A tyrosine on a surface loop marks this site on a nitroreductase domain-containing protein from Paenibacillus. Beside it lie an alanine, a proline and a serine, with a second loop and helical residues nearby. The binder is a nanobody (VHH). Every structure and every verdict on binding here comes from computation, not experiment.

Target: MTTFKDAIINRRSIRKVTKNPAITEERIREILKTSLHAPTSFNMQSGRVVVLLDGEHEKFWDIVKETLRARVPAENFDATVQRLAGFRDGVGTILFFENQATIQSMQDNAPSYKEQFPFWSHQGSAMLQYAVWTALEADGIGASLQHYNPIVDEEVKRTWDIPQEWTLIAQMPFGEPNEQPGERSFLPFEEVVTFHK

Starting nanobody: QVQLQESGGGLVQAGGSLRLSCAAAGRTDGVIEFGWFRQAPGKEREFVGTMDTLFGSTYYADSVKGRFIISRDNAKNTVYLQMNSLKPEDTAVYYCAANVFNGGRVKFTWYWGQGTQVTVSS

Numbering runs sequentially along each chain, not by an antibody scheme. Edited residues always belong to the binder, and the residues they contact belong to the target.

Step 1 makes E33I in CDR1 and F108T in CDR3. E33 rests against target A110 and hydrogen-bonds to the side chain and backbone of S112, while F108 covers M106, N109 and A110. Once both edits are in the sequence, predicted affinity is far lower. No reliable pose emerges, plausibly because hydrogen bonding and aromatic bulk disappear together.

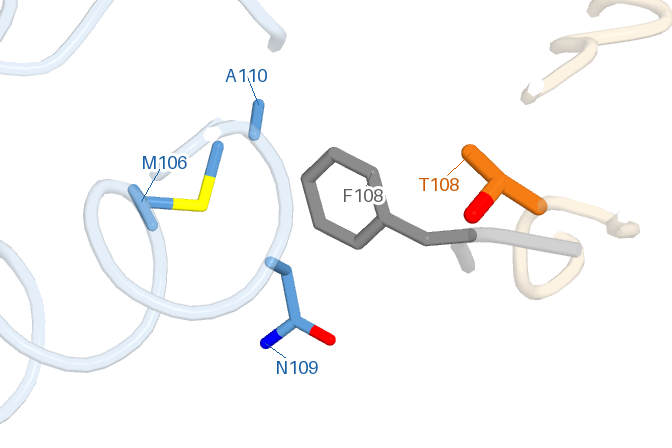
F108T, laid onto the earlier design's pose by target M106, N109 and A110, with the old side chain gray, the new orange and target residues blue. Dashes in these pictures mark polar contacts in a single prediction; only those that persist from model to model count as bonds in the text.

Step 2 makes N102D and V106I in CDR3. N102 has no lasting contact, and V106 leans on target N43 and M106. Relative to the running best, the modelled association is essentially unaltered, and neither edit is kept. D102 remains unengaged, and I106 only grazes F42, N43, Q45 and M106.

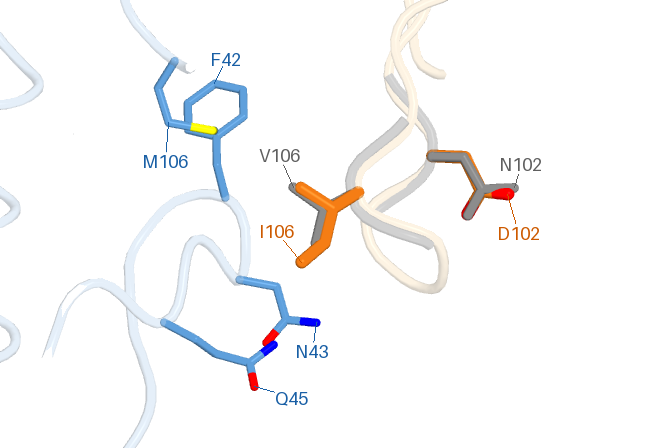
V106I and N102D with target F42, N43, Q45 and M106.

Step 3 pairs V106I with D52S in CDR2, where D52 lies against target Y113 and makes a backbone hydrogen bond with S112. With these installed, the binder is predicted to be superior and becomes the running best. S52 keeps both contacts and adds a hydrogen bond to Y113. Binder F55 now reaches Y113, S57 bonds to the S112 backbone, and K107 meets M106, although I106 disengages and G103 loses its bond to N43. Since V106I brought no evident gain in step 2, the small, uncharged serine is the likelier cause.

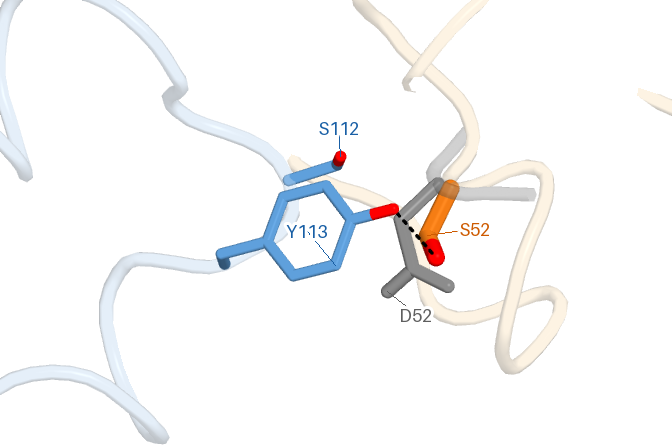
D52S with target S112 and Y113.

Step 4 makes F101H and G104S in CDR3. F101 sits against target F42, and G104 has no regular partner. Grafting these onto the running best leaves its predicted grip about the same, so they are dropped. H101 stays against F42 and bonds to its backbone, and S104 makes a backbone bond with N43, but binder K107 leaves M106. Extra hydrogen bonds may do little more than repay the water they displace.

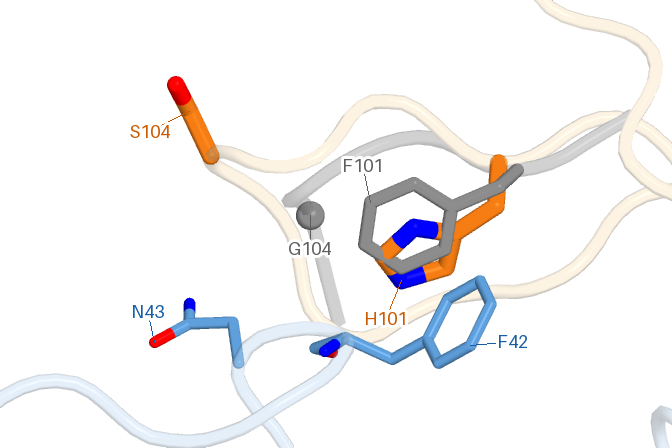
F101H and G104S with target F42 and N43.

Step 5 makes G103Y and F108L. G103 skims target N43, and F108 spans M106, N109 and A110. Should the binder carry both, its computed affinity holds roughly steady, and the running best stands. Y103 also merely skims N43, while L108 retains only M106. Binder F101 gains N43 and K107 loses M106. A smaller hydrophobic residue seems tolerable at 108.

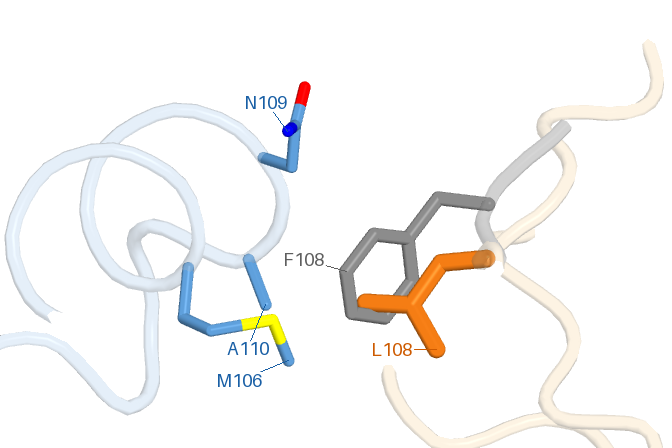
F108L with target M106, N109 and A110.

Step 6 makes S52T and S57D in CDR2. Both serines hydrogen-bond with target S112, and S52 also engages Y113. The model marks this as probably a much worse binder. It finds no dependable pose, perhaps because a branched side chain and a new charge crowd the target loop.

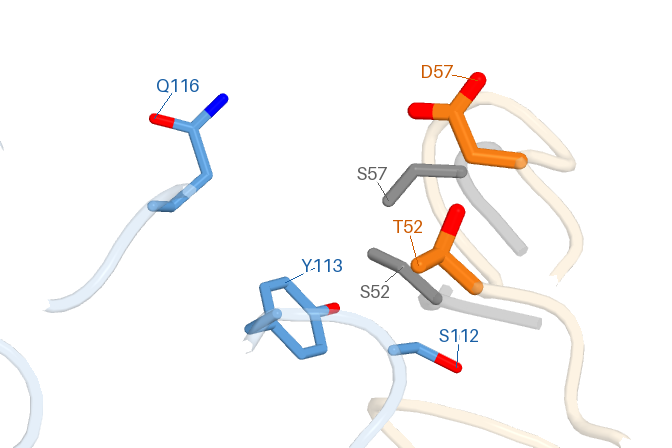
S52T and S57D with target S112, Y113 and Q116.

Step 7 makes F34M in CDR1 and G103A. F34 has no settled target contact, and G103 skims N43. Once these are in, predicted affinity is higher, and both are carried forward. A103 restores the backbone bond to N43, and binder T50 gains P111 and S112, while K107 leaves M106. Alanine may steady CDR3, though M34, still off the interface, could contribute indirectly.

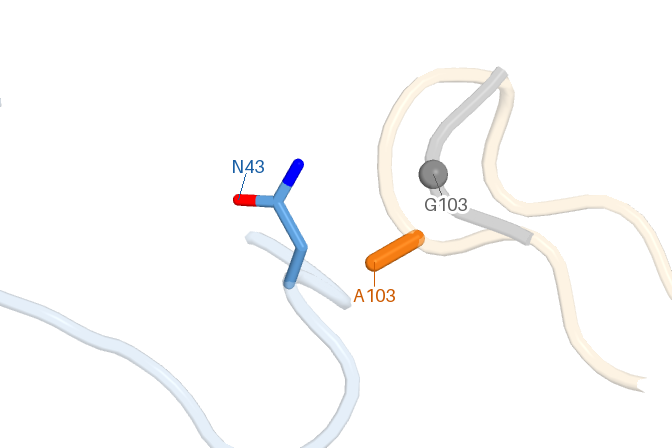
G103A with target N43.

Step 8 makes I32V in CDR1 and F101P. Both old residues touch target F42, and I32 also lies against Y113 and makes a backbone bond with it. Relative to the running best, the modelled association weakens greatly. The replacements keep those partners, but A103 loses its bond to N43. Smaller side chains may cover the aromatic rings less fully, and proline may distort CDR3.

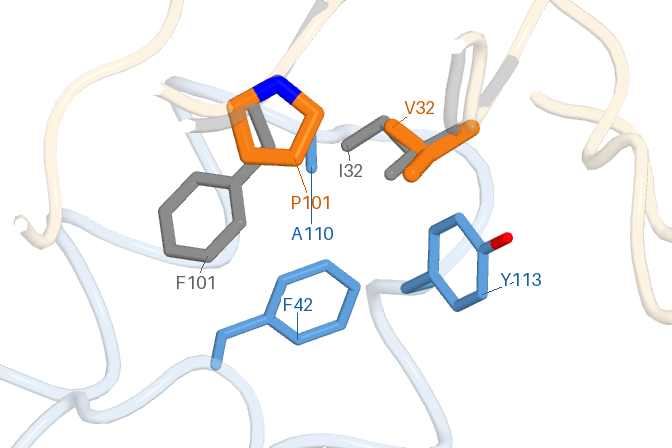
I32V and F101P with target F42, A110 and Y113.

Step 9 makes S52V and N99Q. S52 bonds with target S112 and Y113, and N99, in CDR3, with the N109 backbone. With these installed, the binder is predicted to be far inferior. No convincing pose forms. Valine lacks a hydroxyl and, like threonine in step 6, branches close to the backbone, but the longer glutamine could also be responsible.

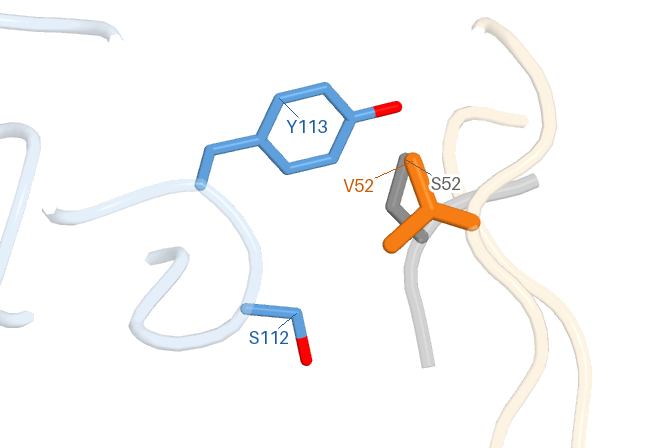
S52V with target S112 and Y113.

Step 10 makes F55N in CDR2 and F101H. F55 nestles against target Y113, Q116 and W120, and F101 against F42. Grafting on the pair loosens the predicted grip. N55 only brushes Q116, and H101 repeats its earlier contacts. The bonds from binder S57 to S112 and from A103 to N43 disappear. As F101H was tolerated in step 4, losing the ring at 55 is the likelier cost.

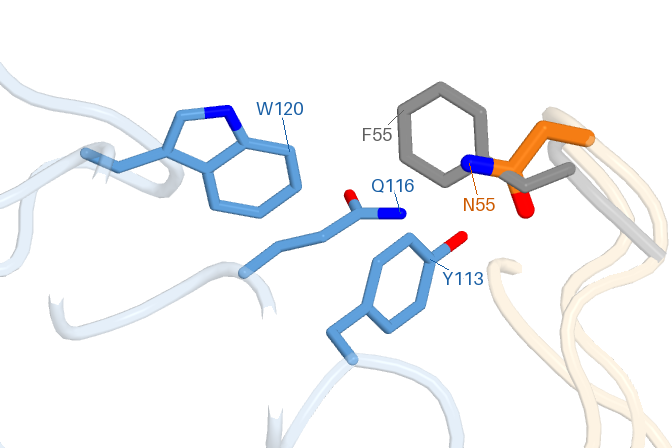
F55N with target Y113, Q116 and W120.

Step 11 makes A103P and W110Y in CDR3. A103 has its backbone bond with target N43, and W110 has no stable partner. Should the binder carry both, computed affinity stays about level, and neither is retained. P103 preserves the bond, and Y110 grazes N109. Binder F101 gains M106, perhaps offsetting the packing lost between E33 and S112, framework F47 and P111, and F108 and F42.

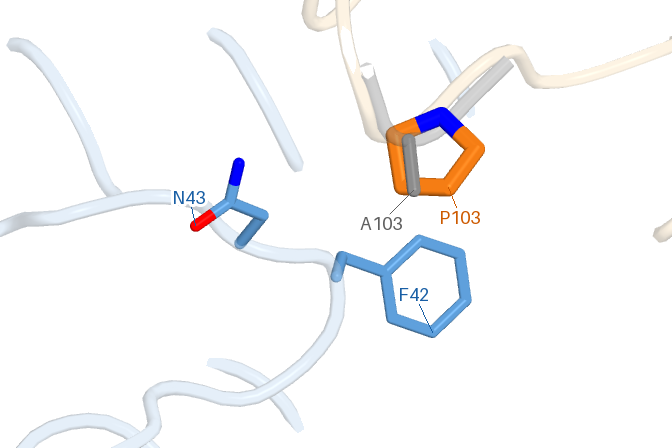
A103P with target F42 and N43.

Step 12 makes S57D and F101A. S57 bonds to the target S112 backbone, and F101 adjoins F42. The prediction is a much worse binder. D57 bonds to Q116 instead, A101 still touches F42, and the backbone bond with N43 passes from A103 to G104. Both edits echo costly earlier ones, aspartate at 57 in step 6 and loss of the aromatic ring at 101 in step 8, so either may matter.

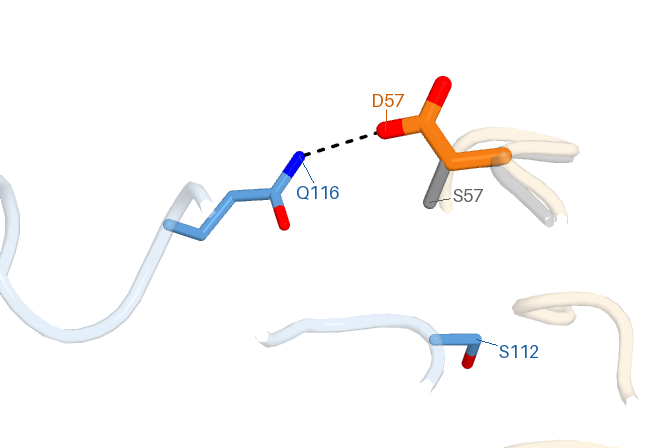
S57D with target S112 and Q116.

Step 13 makes M51H in CDR2 and W110Y. M51 just reaches target S112, and W110 is unengaged. Once both are in, predicted affinity is lower. H51 contacts S112 just as lightly, Y110 bonds to the N109 backbone, and binder L54 gains a backbone bond with Y113, while F108 leaves F42. These contacts do not readily explain the decline.

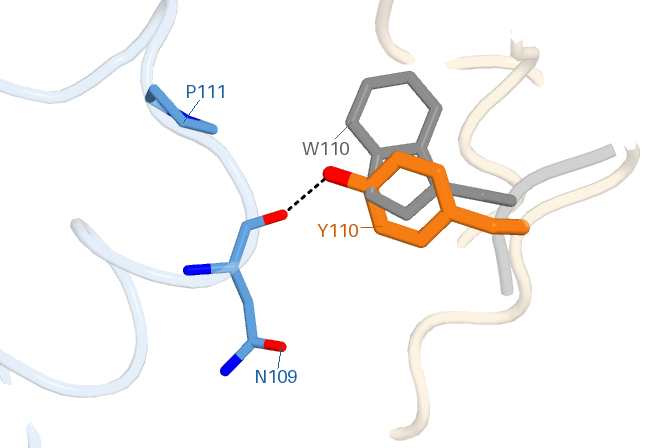
W110Y with target N109 and P111.

Step 14 makes I32L and I106T. I32 engages target F42 and Y113, while I106 lightly touches F42, N43, Q45 and M106. Relative to the running best, the modelled association weakens. L32 keeps the same contacts, T106 grazes only F42 and N43, and A103 loses its N43 bond. Altered shape at 32 or added polarity at 106 may be the cause.

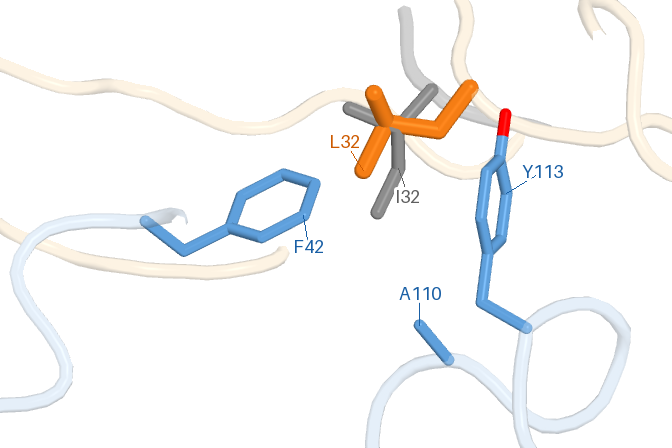
I32L with target F42, A110 and Y113.

Step 15 makes E33R and, in CDR2, Y59F. E33 touches target A110 and bonds to S112, and Y59 lies against P111 and K114. With these installed, the binder is predicted to be far inferior. Its pose becomes uncertain. Arginine is bulkier and cannot accept hydrogen bonds as glutamate does, making it a likelier explanation than the missing tyrosine hydroxyl.

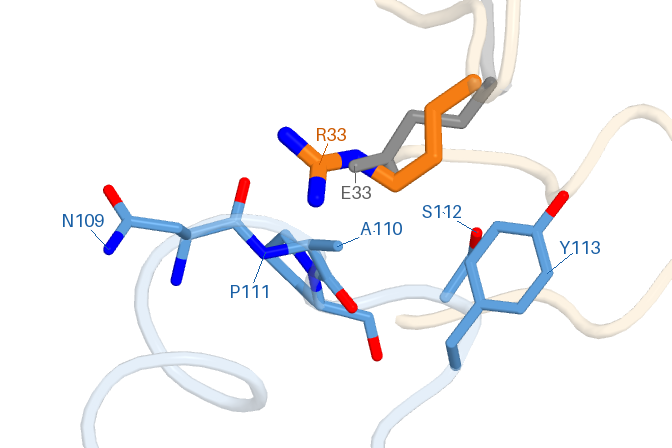
E33R, laid onto the earlier design's pose by target N109, A110, P111, S112 and Y113.

Step 16 makes G104S and W110Q, at CDR3 positions without persistent target contacts. Grafting these on improves the predicted grip, and both join the running best. Neither new residue engages the target steadily, though binder E33 gains Y113 and F108 leaves F42. The contacts explain little, and the benefit may come through loop conformation.

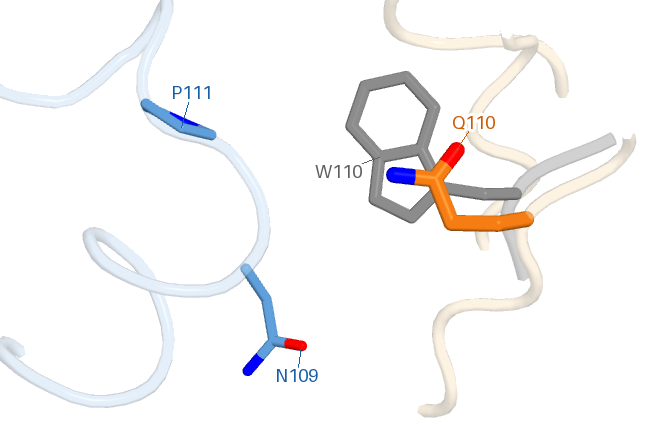
W110Q with target N109 and P111.

Step 17 makes E33D and Y59N. E33 fits against target A110, S112 and Y113 and bonds to S112, while Y59 covers P111. Should the binder carry both, computed affinity falls sharply. D33 makes only glancing contacts, N59 still meets P111, and binder S52 loses its bond to Y113. Aspartate keeps the charge but appears too short to bond, and losing the ring at 59 may add to the cost.

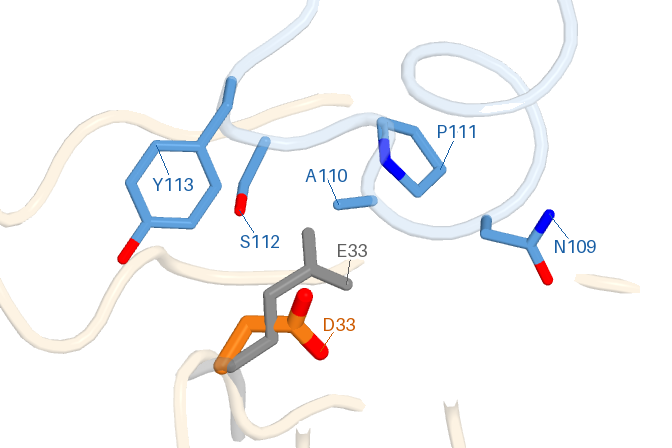
E33D with target N109, A110, P111, S112 and Y113.

Step 18 makes F55W and F108E. F55 contacts target Y113, Q116 and W120, and F108 contacts M106, N109 and A110. The model indicates a much worse binder. No trustworthy pose is found. Tryptophan may be too large, or a charge may be poorly suited to the largely nonpolar patch by M106.

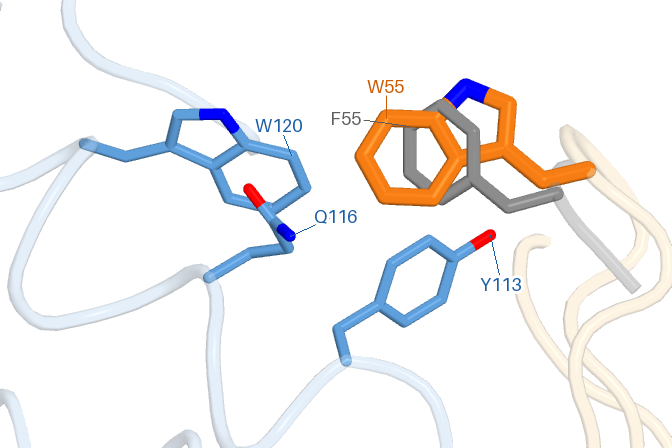
F55W with target Y113, Q116 and W120.

The best design overall comes from step 16 and carries F34M, D52S, G103A, G104S, V106I and W110Q. It is predicted to bind far better than the start, with a confidently modelled interface.

Final nanobody: QVQLQESGGGLVQAGGSLRLSCAAAGRTDGVIEMGWFRQAPGKEREFVGTMSTLFGSTYYADSVKGRFIISRDNAKNTVYLQMNSLKPEDTAVYYCAANVFNASRIKFTQYWGQGTQVTVSS

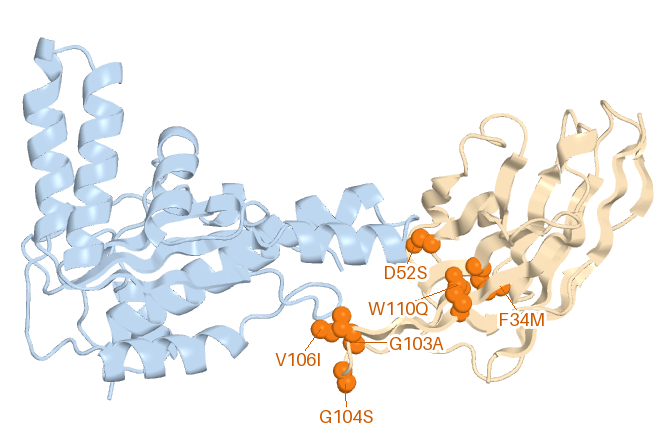
The final complex, with the target pale blue, the binder pale orange and side chains that differ from the start as orange spheres.

The predictions favor a binder that hydrogen-bonds closely to target S112 and Y113 and surrounds them with hydrophobic packing. That means glutamate at binder position 33 and small serines at 52 and 57, with I32, L54 and F55 around Y113, F55 extending to W120, and Y59 over P111. In CDR3, they favor N99 bonding to target N109, an aromatic ring at 101 against F42, a backbone bond from 103 to N43, and a sizeable hydrophobic residue at 108 against M106.

Because edits came in pairs, individual liabilities remain inferences. The predictions disfavor replacing E33, branching at 52, aspartate at 57, alanine or proline at 101, and polar residues at 55 or 108. Additional hydrogen bonds alone do not ensure a predicted gain, whereas changes just outside the interface can accompany one.